Client: The target is the endoribonuclease YbeY from Chloroflexota. How can a helical minibinder cover a site where hydrophobic side chains sit among acidic ones that need water or polar partners?

The target sequence is: MNIFVDVAPEFTDMVDTRRVEQAIQTTVQHVAPEKTTAGVSLSVATSETVQELNRQYRGVNAPTDVLSFGNESDPDFPDVEPDSAGYLGDIIIAGPVAAAQAAAAGHSTAEEILLLSVHGTLHLLGFDHNSDAAKARMWAAQQQVMDVLNLSHVQPTEA

The starting binder is: SIEEEIEKLEKKFNELVEKYKKVIEKLKKYKNKKYLEEGLDEFIELFKEKKKEKTEDSLDYLKRAYIQLIRAYMRFMVAVKAEEKEEEEQ

The predicted pose of the binder on its target:
């Protein structure tokens, strides 16, 4: 896979970029092995950036822990990379929200970011929690991937 | 104020534009380089023209432009990593 991880300078100490790349690749390998040549980007960003994304795409003017966006374009703006076949999409994590969730859960922020990386990748692969059955499938897949990553002690927090 | 928010946003936008330009400058064989440069120039012009309006609607548009440029940069960097991987295999 081709994976790009972008970390805002204030969050550099809380992100293990190699483990984030591993988390994304492991999730795709586990759930959609036919897509292991795909591209994914992940950003650890400010709460303000995530809030603006949430407002623009979901109509919710509030921060959240993680958002995922597929390979779609906005016709109001120029396309700067039109030939990106195989790009699954973007994952954007709010660094401060991840830190607060990690503290509440009793694990490190780096571990929370790995959990959110897995969660965000599952969203790119078409998982959701729109029903009880969908929730159960997503959580089961997430737990299996976290087990493979030796992160079974990391407990998910619904945002 | 709206003007203060536009100034803060412009600083972030310009920082991202410079980051993008630096990566484009380092590319030796990226076949879409000219297309990227033209698209980035178009983003810059859209931002410059829209900030003159100084309204809530124009501020909203500028926020959307900034978010779109973030996503374009992230997607572009995946393509850069793919190119680097191909060079290493050769």
């Amino acid at each position: 896979m081709n994976i790009f991880v972008d970390v805002a300078p204030e969050f550099t100490d809380m992100v293990d970029t190699r483990r984030v790349e591993q988390a994304i690749q492991t999730t795709v390998q586990h759930v959609a092995p036919e897509k292991t040549t795909a591209g994914v980007s992940l950003s650890v960003a400010t709460s303000e950036t995530v809030q603006e994304l949430n407002r623009q795409y979901r109509g919710v003017n509030a921060p959240t822990d993680v958002l995922s966006f597929g390979n779609e374009s906005d016709p109001d703006f120029p396309d700067v990379e039109p030939d990106s076949a195989g790009y699954l999409g973007d994952i954007i994590i709010a660094g401060p929200v991840a830190a607060a969730q990690a503290a509440a859960a009793g694990h490190s922020t780096a571990e929370e970011i790995l959990l959110l990386s897995v969660h965000g990748t599952l969203h790119l692969l078409g998982f959701d929690h729109n029903s009880d059955a969908a929730k159960a499938r997503m959580w089961a897949a997430q737990q299996q991937v976290m087990d493979v990553l030796n992160l079974s002690h990391v407990q998910p927090t619904e945002a | 104020s709206i003007e203060e928010e536009i100034e803060k946003l412009e600083k972030k936008f310009n920082e991202l534009v410079e980051k993008y330009k630096k990566v484009i400058e380092k590319l030796k064989k990226y076949k879409n380089k000219k297309y990227l440069e033209e698209g980035l120039d178009e983003f810059i012009e859209l931002f410059k023209e829209k900030k003159k309006e100084k309204t809530e609607d124009s501020l909203d548009y500028l926020k959307r432009a900034y978010i779109q440029l973030i996503r374009a940069y992230m997607r572009f960097m995946v393509a850069v990593k793919a190119e680097e991987k191909e060079e290493e295999e050769q």

Consultant: It has to suit both chemistries. The binder's third helix runs across the target's strands and a helix, while its second meets an acidic loop carrying target Phe77, Pro78 and Val80. All structures and effects on binding here come from computation, not measurement.

Client: The first candidate is Tyr66Asp, in the binder's third helix. The tyrosine has no lasting contact with the target.

Consultant: It ranks about the same, so the start remains the working design. Aspartate finds no partner either, suggesting that this position lies outside the interface.

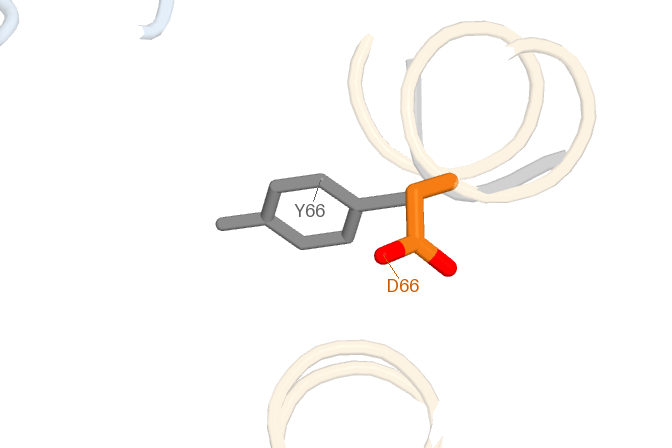
Tyr66Asp is shown with the old side chain gray and the new one orange; target residues, blue in close-ups, are too distant to appear here. Each close-up shows one of several predicted models, with close polar atoms joined by dashes; only those that persist from model to model count as bonds in the text.

Client: What about Arg75Phe, in the same helix? The arginine hydrogen-bonds to target Asn71 and the Glu81 backbone, and rests against Glu81, Ser84 and Tyr87.

Consultant: The modelled interaction gets much weaker. Phenylalanine still meets target Ser84 and Tyr87 but cannot make those hydrogen bonds, which probably accounts for much of the loss.

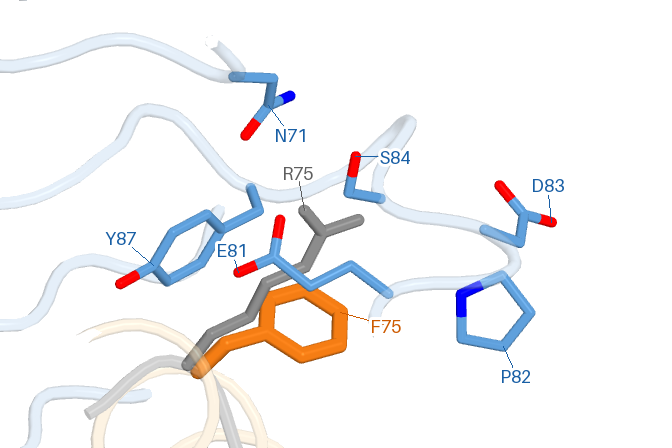
Arg75Phe is shown with target Asn71, Glu81, Ser84 and Tyr87.

Client: And Arg64Pro/Ala65Lys? Both third-helix residues touch target Phe77, and the arginine also meets Gln56 and forms salt bridges with Asp74 and Asp76.

Consultant: The pair is predicted to be harmless, though it isn't kept. Pro64 only grazes the target's helix, Lys65 has no stable partner, and the binder shifts. New contacts, including binder Tyr20 with target Phe77, may offset the lost salt bridges.

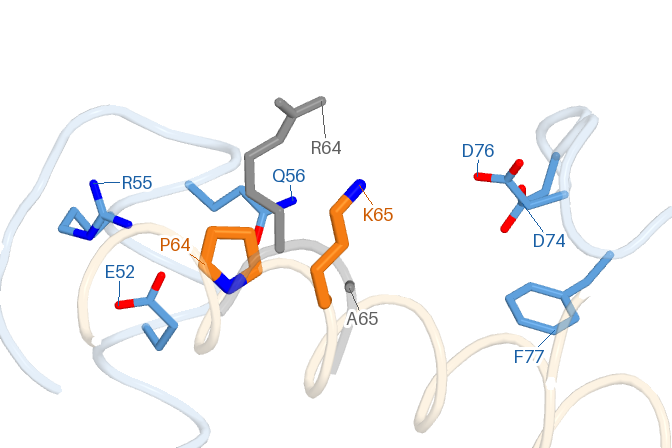
Arg64Pro/Ala65Lys is shown with target Gln56, Asp74, Asp76 and Phe77.

Client: Arg75Tyr/Lys81Leu replaces the arginine bonded to target Asn71 and Glu81, plus a lysine further along that touches target Ile3 and Phe4 and pairs with Glu21. How does it fare?

Consultant: It ranks worse. Tyr75 lies against the target loop and bonds to the Asp83 backbone, while Leu81 keeps only target Phe4. Losing arginine's bonds is a plausible cause, though the mutations aren't separated.

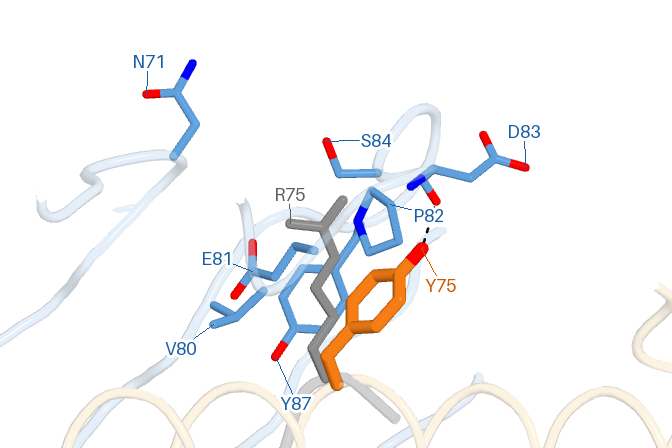
Arg75Tyr is shown with target Asn71, Glu81, Asp83 and Tyr87.

Client: What does Lys63Tyr do? This third-helix lysine lies against target Glu52, and its backbone bonds to Gln56.

Consultant: It is predicted to be harmful. Tyrosine still touches target Glu52, but the Gln56 bond disappears. Removing a positive charge beside a glutamate may also be costly.

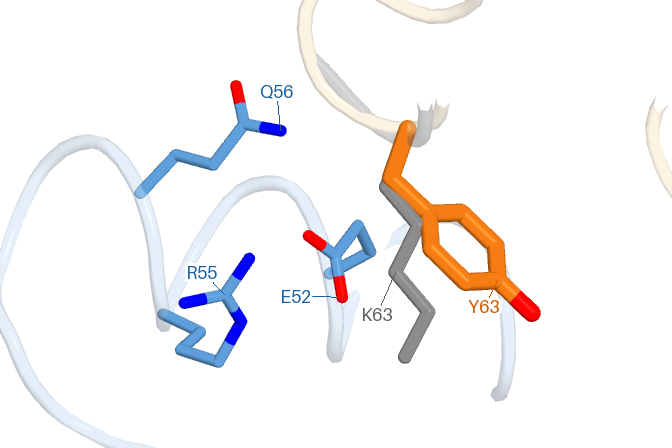
Lys63Tyr is shown with target Glu52, Arg55 and Gln56.

Client: In the binder's first helix, Tyr20 leans on target Val80. What happens with Tyr20Asn?

Consultant: The modelled interaction gets weaker. Asparagine makes no lasting contact, presumably because it is too short and polar to cover the valine. Binder Leu40 and Phe76 now reach that valine, apparently without compensating.

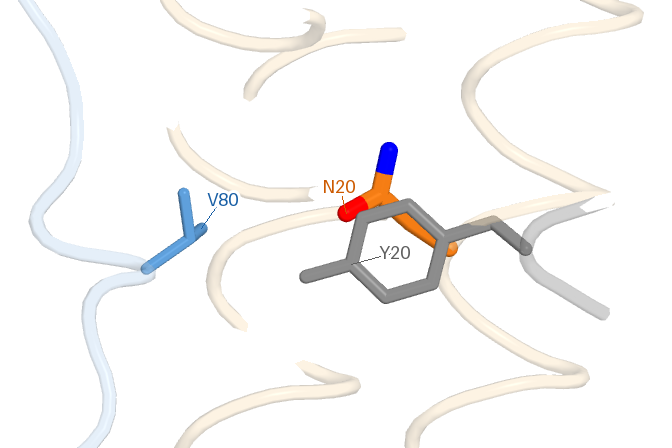
Tyr20Asn is shown with target Val80.

Client: And Lys81Arg, at the lysine that meets target Ile3, Phe4 and Glu21?

Consultant: The ranking hardly moves. Arginine retains only target Phe4, so the salt bridge to Glu21 seems dispensable.

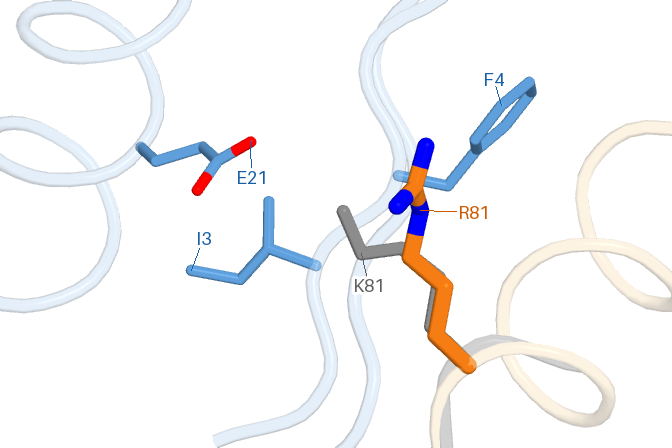
Lys81Arg is shown with target Ile3, Phe4 and Glu21.

Client: Lys63Glu reverses the charge beside target Glu52 and Gln56. What follows?

Consultant: This candidate ranks worse. The glutamate gains a salt bridge to target Arg55 but sits close to the negative Glu52. Together with the tyrosine result, that suggests a preference for positive charge here.

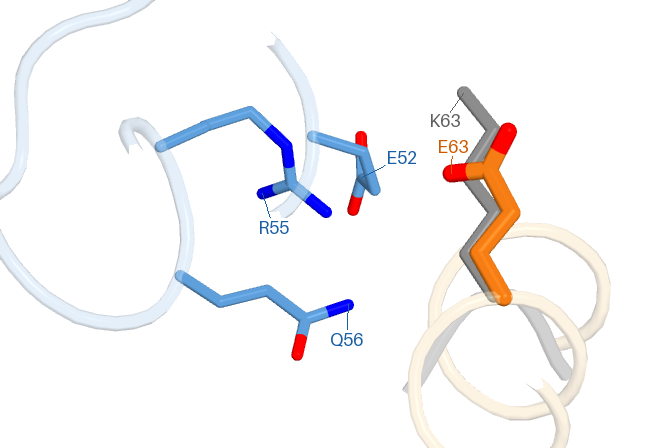
Lys63Glu is shown with target Glu52, Arg55 and Gln56.

Client: What of Tyr35Lys, in the second helix? The tyrosine bonds to the backbone of target Asp79 and touches Pro82.

Consultant: It comes out about level. Lysine holds neither contact, which implies that they contribute little.

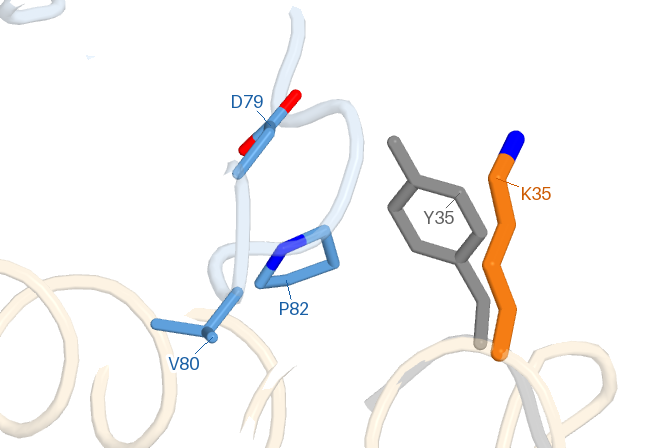
Tyr35Lys is shown with target Asp79, Val80 and Pro82.

Client: Tyr30His changes a binder loop residue that hydrogen-bonds to target Glu81. Does that matter?

Consultant: The mutation is predicted to be harmless. Histidine loses the bond, which water may readily replace. The working design is still the starting sequence.

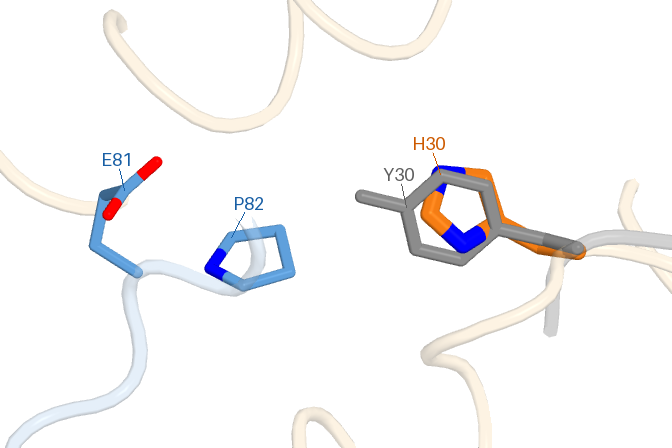
Tyr30His is shown with target Glu81 and Pro82.

Client: How about Gln68Leu/Arg75Ala? The third-helix glutamine bonds to target Tyr57 and touches Asp74 and Phe77; the arginine bonds to target Asn71 and Glu81.

Consultant: Together they weaken the modelled interaction. Leu68 keeps the packing but loses the bond to target Tyr57, and Ala75 merely touches target Pro82 and Tyr87. Lost hydrogen bonds are the likely cause, although neither mutation can be blamed alone.

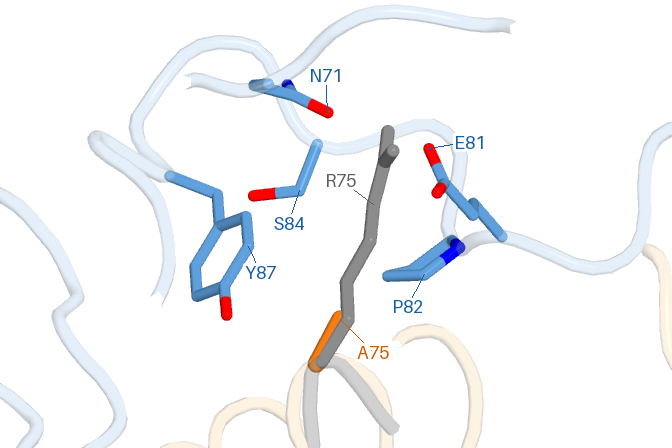
Arg75Ala is shown with target Asn71, Glu81, Pro82 and Tyr87.

Client: Ile67Leu/Met74Leu is also in the third helix. The isoleucine sits against target Glu52, Leu53 and Gln56, and the methionine against Ser41, Leu42 and Ser43. What is the result?

Consultant: It ranks better and becomes the working design. Leu67 keeps the same partners, while Leu74 now meets target Phe4 and Asp6 along with Ser43. A branched hydrophobic side chain may fit well beside that aromatic ring, but the credit belongs to the pair. Binder Asp60 also gains hydrogen bonding to target Gln56.

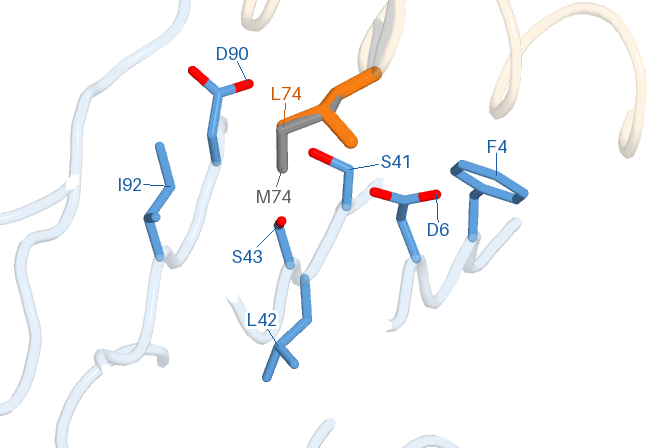
Met74Leu is shown with target Phe4, Asp6, Ser41, Leu42 and Ser43.

Client: On that background, what about Phe43Leu/Gln68Lys? The second-helix phenylalanine covers target Phe77, Pro78 and Val80, and the glutamine meets Tyr57, Asp74 and Phe77.

Consultant: The pair ranks far worse. Leu43 loses target Val80, while Lys68 leaves target Tyr57 and Asp74 for Val80 and a salt bridge with Glu81. The missing ring and the missing Tyr57 hydrogen bond could both contribute.

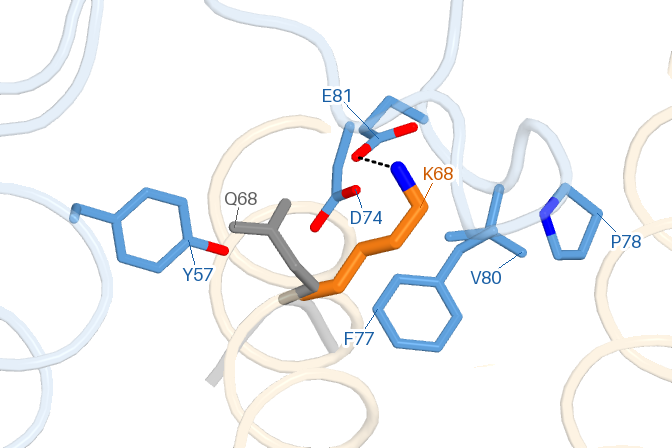
Gln68Lys is shown with target Tyr57, Asp74, Phe77, Val80 and Glu81.

Client: And Phe43Leu alone, at that patch of target Phe77, Pro78 and Val80?

Consultant: It is predicted to be harmful, though less so than the pair, suggesting that Gln68Lys adds damage of its own. Leucine reaches the same target residues as phenylalanine. A broad, flat ring probably fits against them more closely.

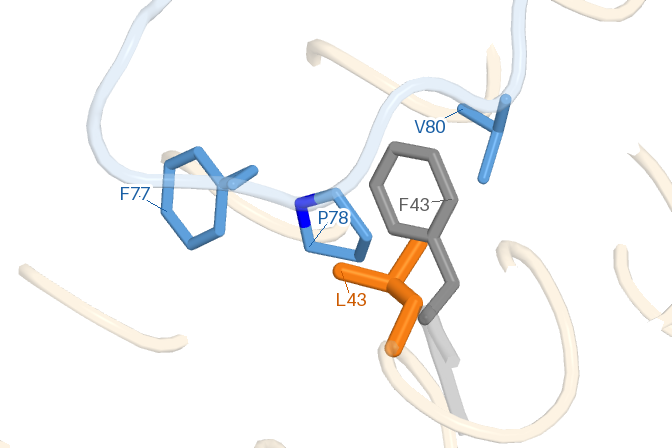
Phe43Leu is shown with target Phe77, Pro78 and Val80.

Client: Phe76Val changes a third-helix residue that only brushes target Glu81. What does it do?

Consultant: The modelled interaction gets stronger, and the mutation joins the working design. Valine itself has no lasting target contact. Elsewhere, binder Leu46, Tyr61 and Ala72 gain target Phe77, Asp76 and Val80 respectively, while binder Tyr20 and Phe43 let go of Val80. Removing bulk may let the target loop settle differently, but that explanation is indirect.

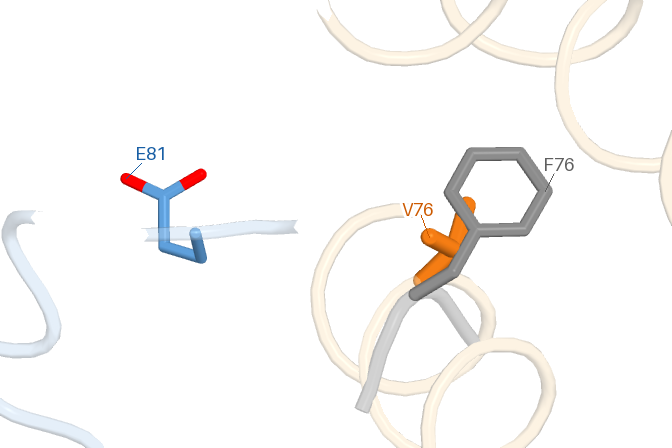
Phe76Val is shown with target Glu81.

Client: Binder Phe43 now touches just target Phe77 and Pro78. How does Phe43Leu fare in this setting?

Consultant: It ranks far worse. Leucine touches both and adds target Val80, so the list of partners doesn't explain the drop. Ring shape may again matter, and binder Tyr35 also loses contacts with the target loop.

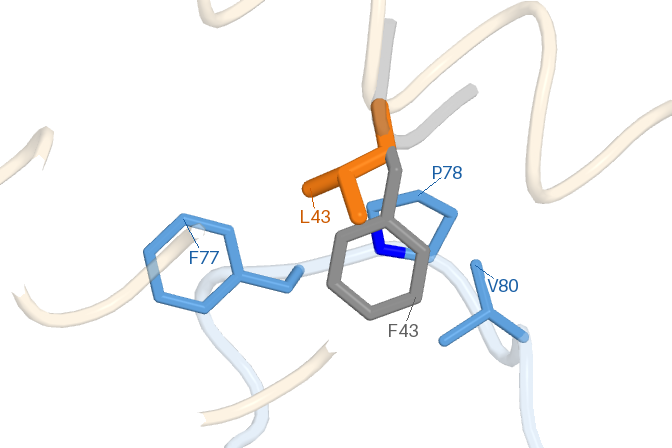
Phe43Leu is shown with target Phe77, Pro78 and Val80.

Client: What about Phe43Tyr, at the same contact with target Phe77 and Pro78?

Consultant: The modelled interaction is essentially unchanged, so phenylalanine stays. Tyrosine preserves the packing and adds a hydrogen bond to the target's Pro78 backbone, with no evident benefit. The aromatic ring appears to be what counts.

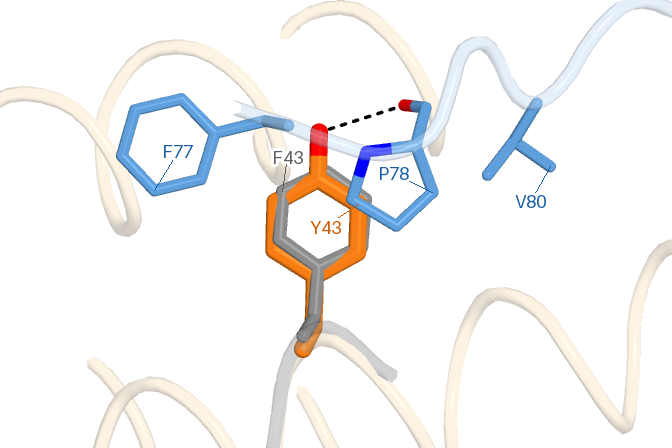
Phe43Tyr is shown with target Phe77, Pro78 and Val80.

Client: Which design is best overall?

Consultant: The one carrying Ile67Leu/Met74Leu/Phe76Val. It ranks far better than the start, and its interface is predicted with confidence.

Its sequence is: SIEEEIEKLEKKFNELVEKYKKVIEKLKKYKNKKYLEEGLDEFIELFKEKKKEKTEDSLDYLKRAYLQLIRAYLRVMVAVKAEEKEEEEQ

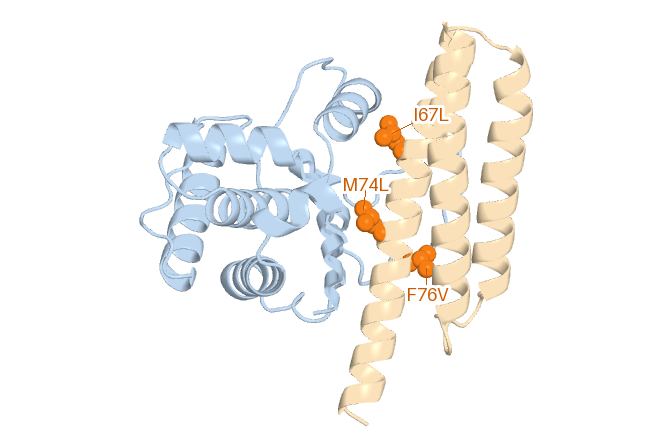
The final complex is shown with the target pale blue, the binder pale orange and the side chains of Ile67Leu/Met74Leu/Phe76Val as orange spheres.

Client: So what does this target want from a binder?

Consultant: The predictions favor an aromatic ring at binder position 43, against target Phe77 and Pro78. Along the third helix, they favor lysine at 63 beside target Glu52, arginine at 75 against target Glu81 and Tyr87, and probably glutamine at 68 for target Tyr57. Leucines at 67 and 74 are favored as a pair, as is the smaller valine at 76. Binder Arg71 pairs with target Asp90, though no candidate tests it.

The changes to avoid are leucine at binder position 43, tyrosine or glutamate at 63, lysine at 68 and uncharged replacements at 75. Asparagine at 20 is also unfavorable, at least while the tyrosine there covers target Val80. Binder positions 30, 35 and 66 look tolerant, and 81 accepts arginine. Overall, the predictions favor well-fitted hydrophobic packing alongside particular polar contacts, and a new salt bridge or hydrogen bond is no guarantee of a gain.